# Binder edits against a Pseudoruegeria acetyltransferase

A tryptophan on a helix, its broad indole ring available for both nonpolar contact and hydrogen bonding, is the most distinctive residue of this site on aminoalkylphosphonic acid N-acetyltransferase from Pseudoruegeria. No binder here has been made or assayed, and all structures and binding effects are predictions.

Target sequence: MTVSVEEKRISVRAAGRQDVPALLTMIAALAAHHGDAARIDAQGLQDALFGPQAWARVALAEIDGRPVGYAALRVTGLLHFARRGLDLHHLYVAPAHRGQGVGRALVAHAEALGRSLGCEHLLVSADPANWQARRAYERMGFVSRTVQAAHYGKAL

Starting binder, 85 residues: SKRFKKEASELLDELEELGYPAFSRYIREFFKKYLANPDDDDDSPFNSLDKEVKKEYEAMLKDPRGRELYERLERLFEEYERENR

Binder helices 2 and 4 surround that tryptophan, Trp131, while the loop after helix 2 reaches toward the target's Leu91 and Tyr137. Each design is compared with the reference, the best design so far. Edited residues belong to the binder; three-letter names denote target residues unless marked otherwise.

## Design 1

The edits are aspartate 40 to glutamate, in the loop, and lysine 54 to alanine, in helix 3. The aspartate grazes Gly99 and the lysine forms a salt bridge with Asp127. The pair is predicted to be neutral, so the reference stays. Glutamate only brushes Arg139 and alanine loses the bridge, which appears dispensable.

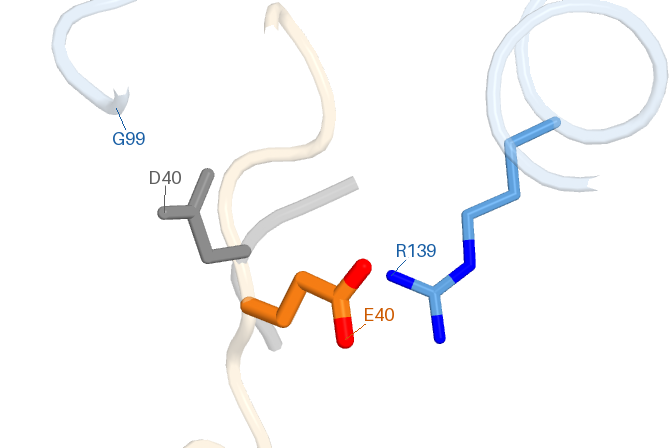
Aspartate 40 to glutamate near Gly99 and Arg139, with the old side chain gray, the new one orange and target residues blue. Throughout, dashed lines are the polar contacts of just the one model drawn; the text goes by what most predictions agree on, which may be fewer bonds.

## Design 2

Tyrosine 34 to tryptophan, in helix 2, accompanies proline 45 to alanine, in the loop. The tyrosine skims Arg135 and Arg139; the proline rests against Leu91, Ala133 and Tyr137. The calculation favors this design, which becomes the reference. Tryptophan remains peripheral, alanine meets Gln132 and Ala133, and binder Phe46 gains Gly103 and Met140. Removing the proline ring may let the loop resettle, though neither edit is isolated.

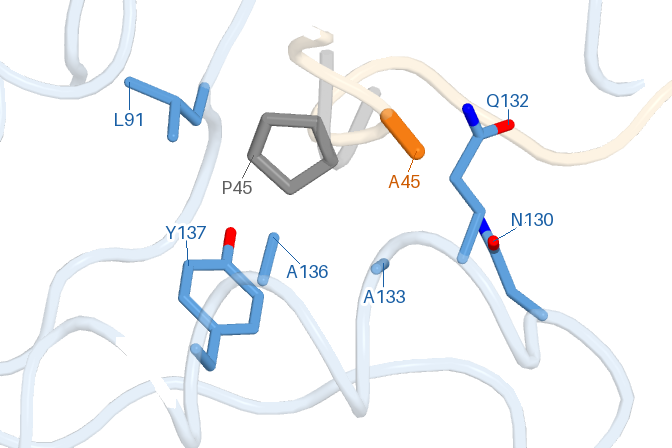
Proline 45 to alanine, with Leu91, Gln132, Ala133 and Tyr137.

## Design 3

Isoleucine 27 to leucine alters a helix 2 contact with Trp131. It is predicted to be tolerated, and the reference stands. Leucine also meets the indole, suggesting that either branched hydrocarbon serves.

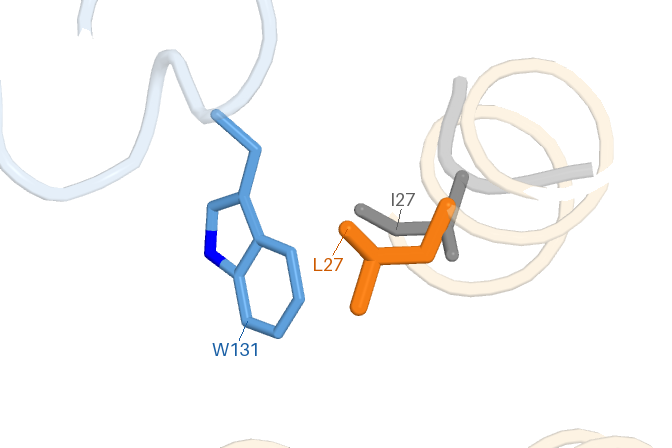
Isoleucine 27 to leucine beside Trp131.

## Design 4

Two loop edits come together: aspartate 39 to leucine and phenylalanine 46 to isoleucine. The aspartate grazes Arg139, while the phenylalanine fills a pocket lined by Leu91, Gly103, Ala136, Tyr137 and Met140. Predicted binding holds steady, and neither edit is kept. Leucine stays marginal; isoleucine lies against Leu91, Tyr92 and Val93, perhaps trading one nonpolar surface for another.

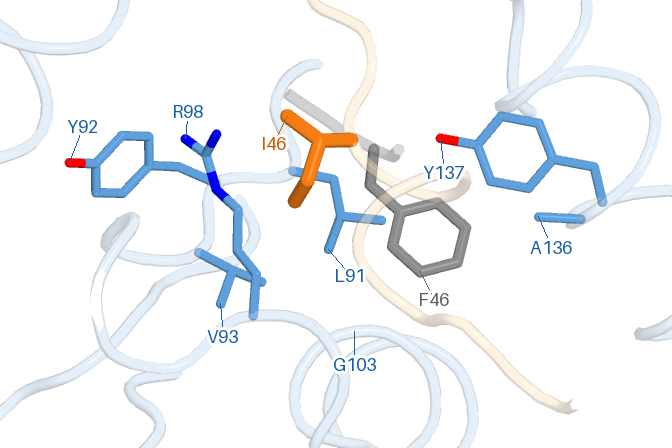
Phenylalanine 46 to isoleucine among Leu91, Tyr92, Val93 and Tyr137.

## Design 5

The loop receives asparagine 37 to aspartate and leucine 49 to arginine. The asparagine has no lasting target contact; the leucine covers Asp127, Ala129 and Asn130. This combination is predicted to weaken binding and is dropped. Aspartate also stays clear of the target, while arginine pairs with Asp127 but leaves Ala129 and Asn130. The salt bridge may not repay that lost coverage.

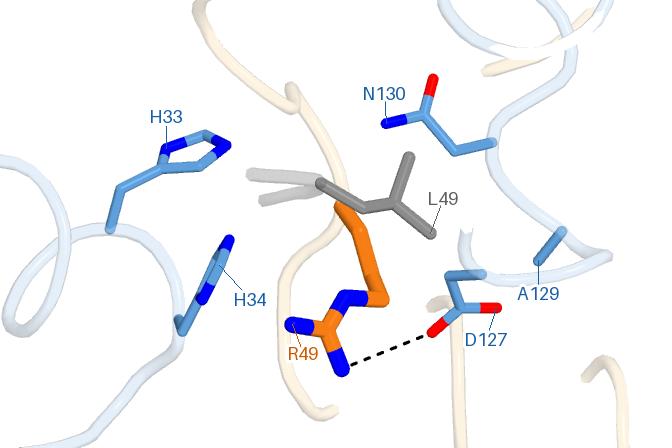
Leucine 49 to arginine, with Asp127, Ala129 and Asn130.

## Design 6

Phenylalanine 31 to alanine changes a helix 2 residue touching Trp131, and phenylalanine 46 to tyrosine changes the pocket occupant. The predicted effect is neutral, leaving the reference in place. Tyrosine keeps the pocket contacts. Alanine cannot reach Trp131, but other binder residues probably cover the indole well enough.

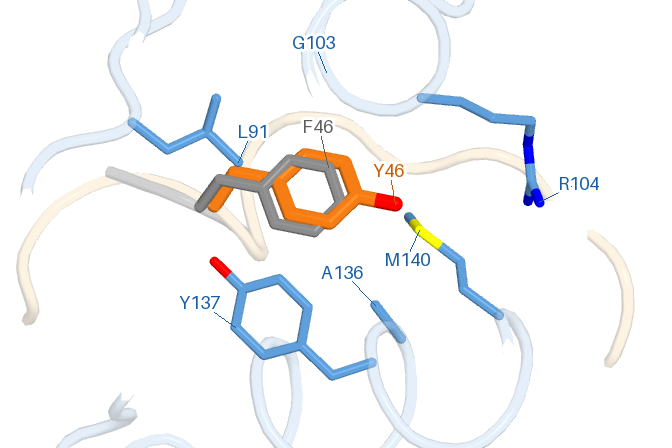
Phenylalanine 46 to tyrosine among Leu91, Ala136, Tyr137 and Met140.

## Design 7

Tyrosine 70 to phenylalanine removes the hydroxyl from a helix 4 residue that both touches Trp131 and hydrogen-bonds to it. The edit is predicted to be deleterious and is discarded. The ring contact survives without the hydrogen bond, which points to that bond as the useful feature.

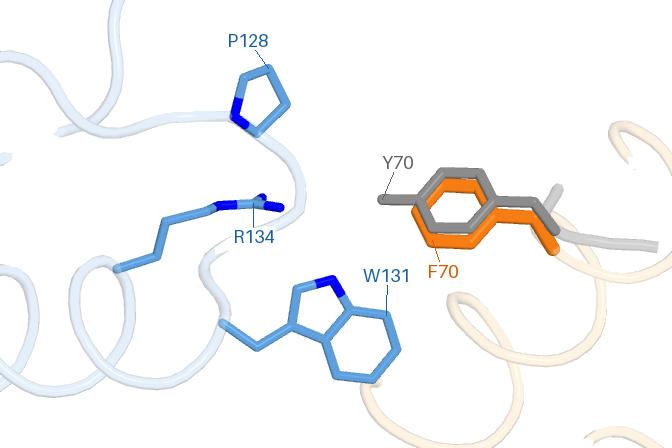
Tyrosine 70 to phenylalanine, with Pro128, Trp131 and Arg134.

## Design 8

Aspartate 39 to alanine and aspartate 43 to glutamate change loop residues that graze Arg139 and Gly99, respectively. Both together are predicted to be tolerated, without displacing the reference. Alanine stays marginal. Glutamate hydrogen-bonds to the backbone of Gly101, Val102 and Gly103, a natural setting for a carboxylate; the contacts do not explain why no gain follows.

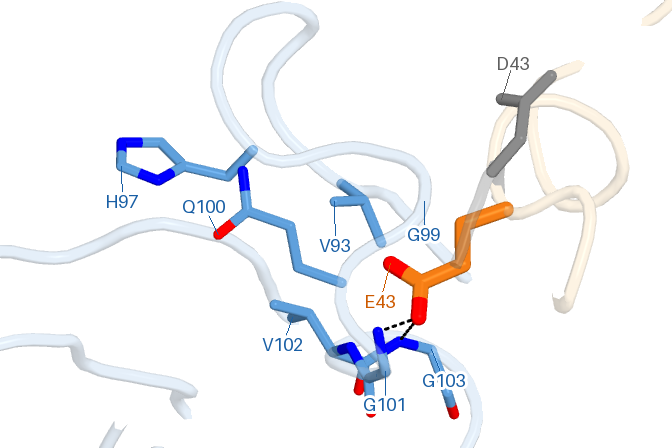
Aspartate 43 to glutamate near Gly101, Val102 and Gly103, with the old binder laid onto the new pose.

## Design 9

The loop edits are serine 44 to proline and serine 48 to tyrosine. Serine 44 brushes Arg98, while serine 48 hydrogen-bonds to His33 and His34. The pair is predicted to strengthen binding and is carried into the reference. Proline takes over the Leu91 pocket from binder Phe46, and tyrosine extends from His34 across Ser125, Ala126 and Asp127. A rigid ring in the pocket and broader coverage could both contribute.

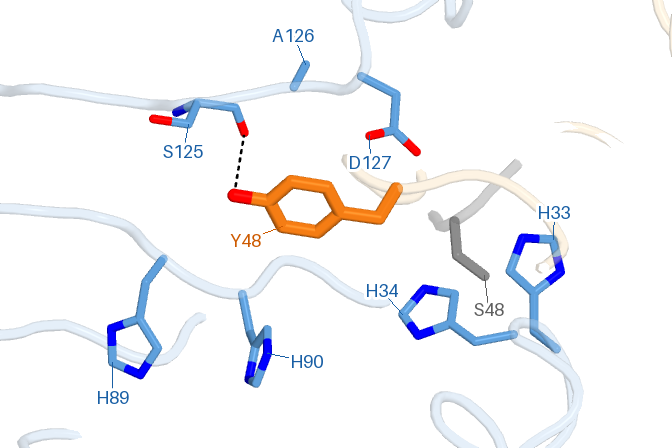
Serine 48 to tyrosine, with His33, His34, Ser125, Ala126 and Asp127.

## Design 10

Aspartate 40 to histidine joins tyrosine 48 to lysine. The aspartate skims Gly99; the tyrosine spans His34 and Ser125 through Asp127. The calculation shows no clear preference, so the reference remains. Histidine makes no stable contact, while lysine retains His34 and Asp127. A long side chain may suffice here without being aromatic.

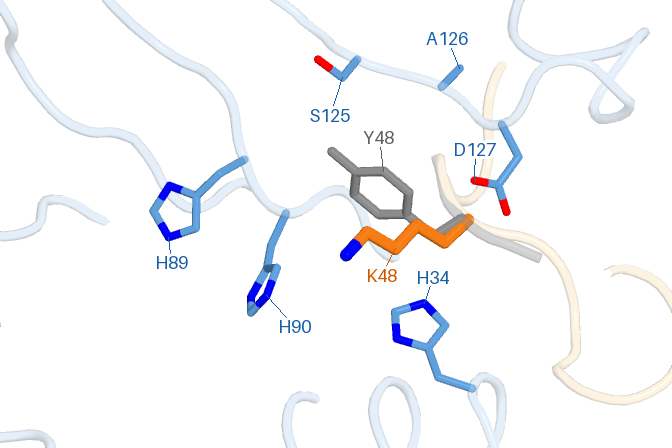
Tyrosine 48 to lysine, with His34, Ser125, Ala126 and Asp127.

## Design 11

The edits are phenylalanine 30 to glutamate, in helix 2 against Trp131 and Gln132, and tyrosine 57 to phenylalanine, in helix 3 against Pro128 and Ala129. They are predicted to be neutral and are not adopted. Glutamate only grazes Gln132. The new phenylalanine keeps the tyrosine's contacts, so this hydroxyl seems unnecessary.

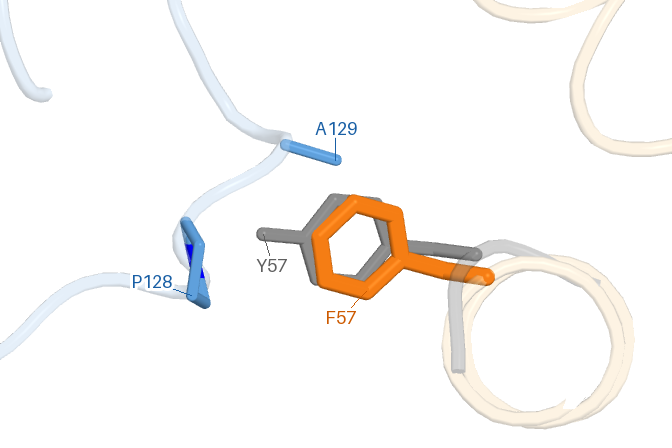
Tyrosine 57 to phenylalanine beside Pro128 and Ala129.

## Design 12

Phenylalanine 30 to methionine revisits the contact with Trp131 and Gln132. Predicted binding is essentially unchanged, as is the reference. Methionine preserves both contacts, but since glutamate is also tolerated, this position probably contributes little.

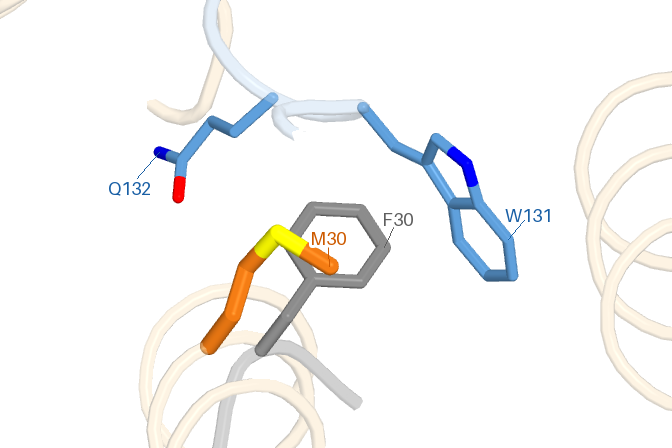
Phenylalanine 30 to methionine beside Trp131 and Gln132.

## Design 13

This design combines aspartate 42 to asparagine with phenylalanine 46 to tyrosine. The aspartate touches Arg139 and bonds through its backbone to Arg104; the phenylalanine now lies against His33 and Arg98. The edits are predicted to be tolerated, and the reference holds. Asparagine hydrogen-bonds to Arg104 and tyrosine keeps the ring's contacts, suggesting near-equivalent replacements.

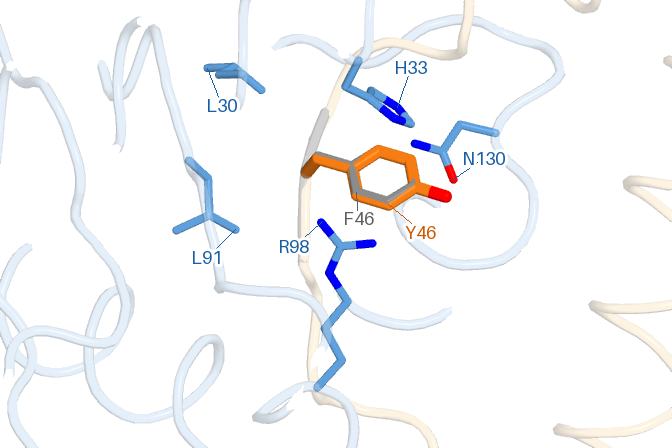
Phenylalanine 46 to tyrosine, with His33, Arg98 and Asn130.

## Design 14

Tyrosine 26 to valine replaces a helix 2 residue that hydrogen-bonds to Asn130. The edit is predicted to be advantageous and enters the reference. Valine merely brushes Ala129, but binder Phe23 now reaches Ala129 and binder Tyr48 gains His90. Less bulk may allow a closer fit, outweighing the lost hydrogen bond.

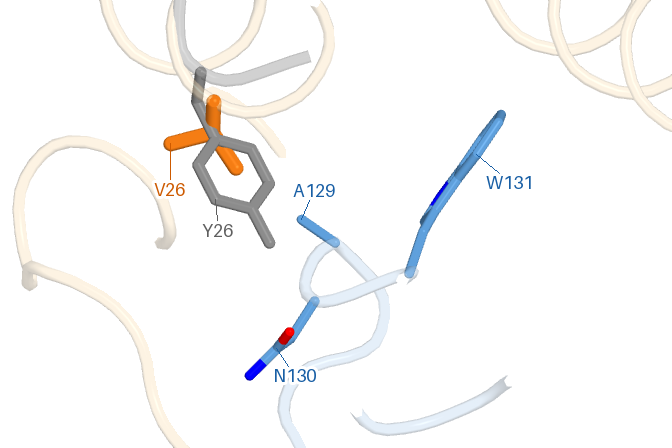
Tyrosine 26 to valine near Ala129, Asn130 and Trp131.

## Design 15

Tryptophan 34 to tyrosine is paired with valine 53 to isoleucine, in helix 3. The old residues graze Arg135 and Ala129, respectively. The calculation rates this level with the reference, which stays. Tyrosine settles against Arg135 and isoleucine remains marginal, so tryptophan appears inessential at position 34.

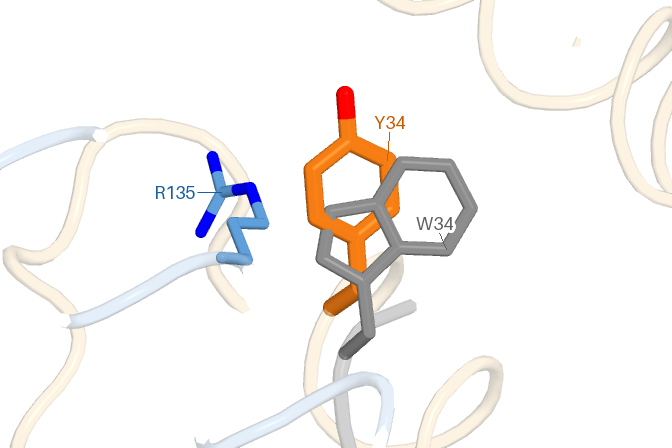
Tryptophan 34 to tyrosine beside Arg135.

## Design 16

Lysine 5 to leucine alters a helix 1 residue with no persistent target contact. It is predicted to be neutral and is not retained. Leucine likewise stays outside the interface, the likely reason nothing changes.

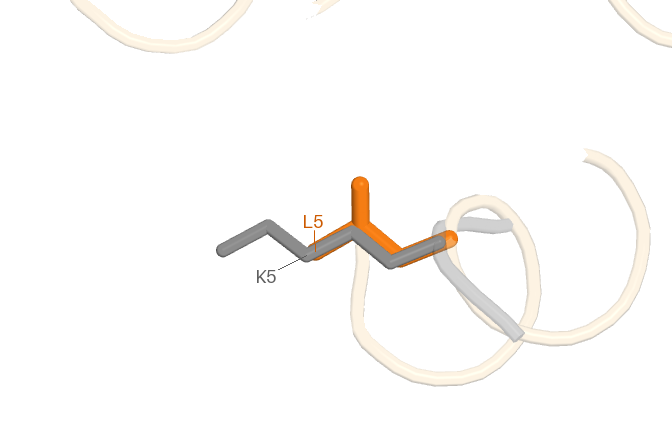
Lysine 5 to leucine, with no target residue close enough to draw.

## Design 17

Proline 44 to aspartate changes the pocket occupant, while phenylalanine 77 to histidine changes a helix 4 contact with Trp131 and Arg135. The pair is predicted to be severely damaging and is rejected. Aspartate abandons the pocket for the backbone of Gly99 and Gly103; histidine keeps only Trp131. A charge is poorly suited to that largely nonpolar pocket, although histidine may share the cost.

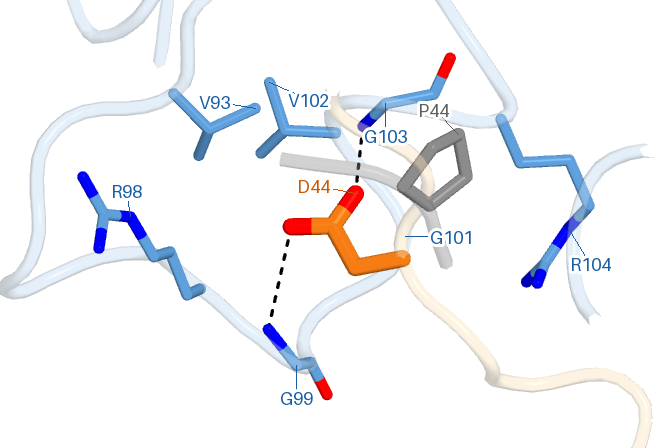
Proline 44 to aspartate, with Arg98, Gly99, Gly103 and Arg104.

## Design 18

Helix 4 receives leucine 73 to phenylalanine and glutamate 81 to aspartate. The leucine touches Trp131 and the glutamate forms a salt bridge with Arg135. The calculation disfavors the pair, so the reference stands. Both interactions persist, leaving the decline unexplained by contacts; crowding or the acid's shorter reach might be responsible.

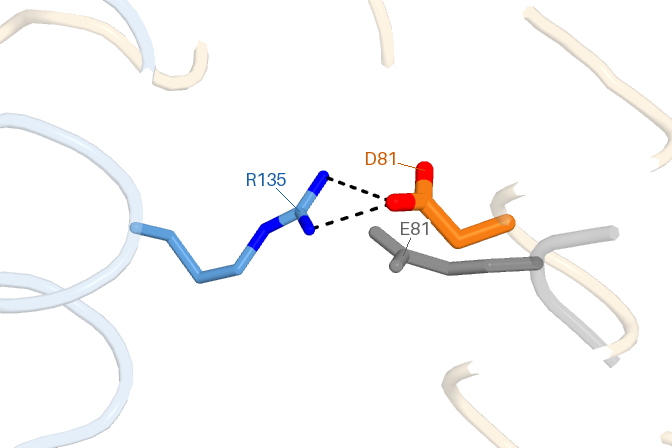
Glutamate 81 to aspartate beside Arg135.

## The resulting binder

Design 14 is the best overall, with a confidently modelled interface and predicted binding far better than at the start. It carries tyrosine 26 to valine, tyrosine 34 to tryptophan, serine 44 to proline, proline 45 to alanine and serine 48 to tyrosine.

Final sequence: SKRFKKEASELLDELEELGYPAFSRVIREFFKKWLANPDDDDDPAFNYLDKEVKKEYEAMLKDPRGRELYERLERLFEEYERENR

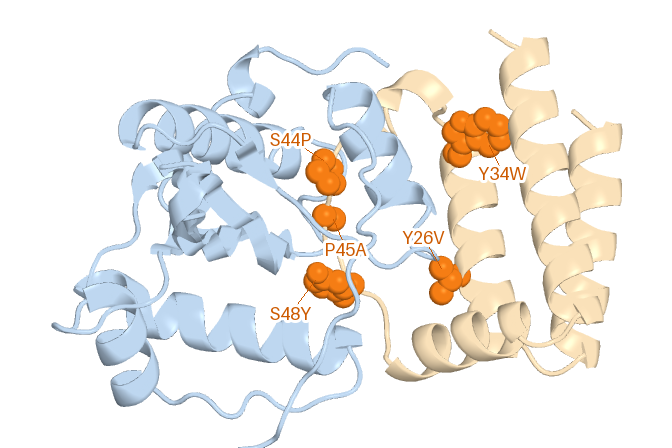
The whole final complex, with the target pale blue, the binder pale orange and side chains that differ from the start as orange spheres.

## What the target wants

The predictions favor a nonpolar surround for Trp131, supplied by binder positions 27, 73 and 77, together with a hydrogen bond from binder Tyr70. Positions 30 and 31 are more forgiving, and valine is preferred to tyrosine at 26.

In the binder loop, they favor proline at 44 for the Leu91 pocket, a long side chain at 48 beside His34, and leucine at 49 over Ala129. In the final model, binder Asp43 bonds to the backbone around Gly101 and binder Glu81 pairs with Arg135.

The clearest edit to avoid is removing the hydroxyl at 70. Charges at 44 or 49, histidine at 77, extra bulk at 73 and a shorter acid at 81 also warrant caution, although each is disfavored only as part of a pair.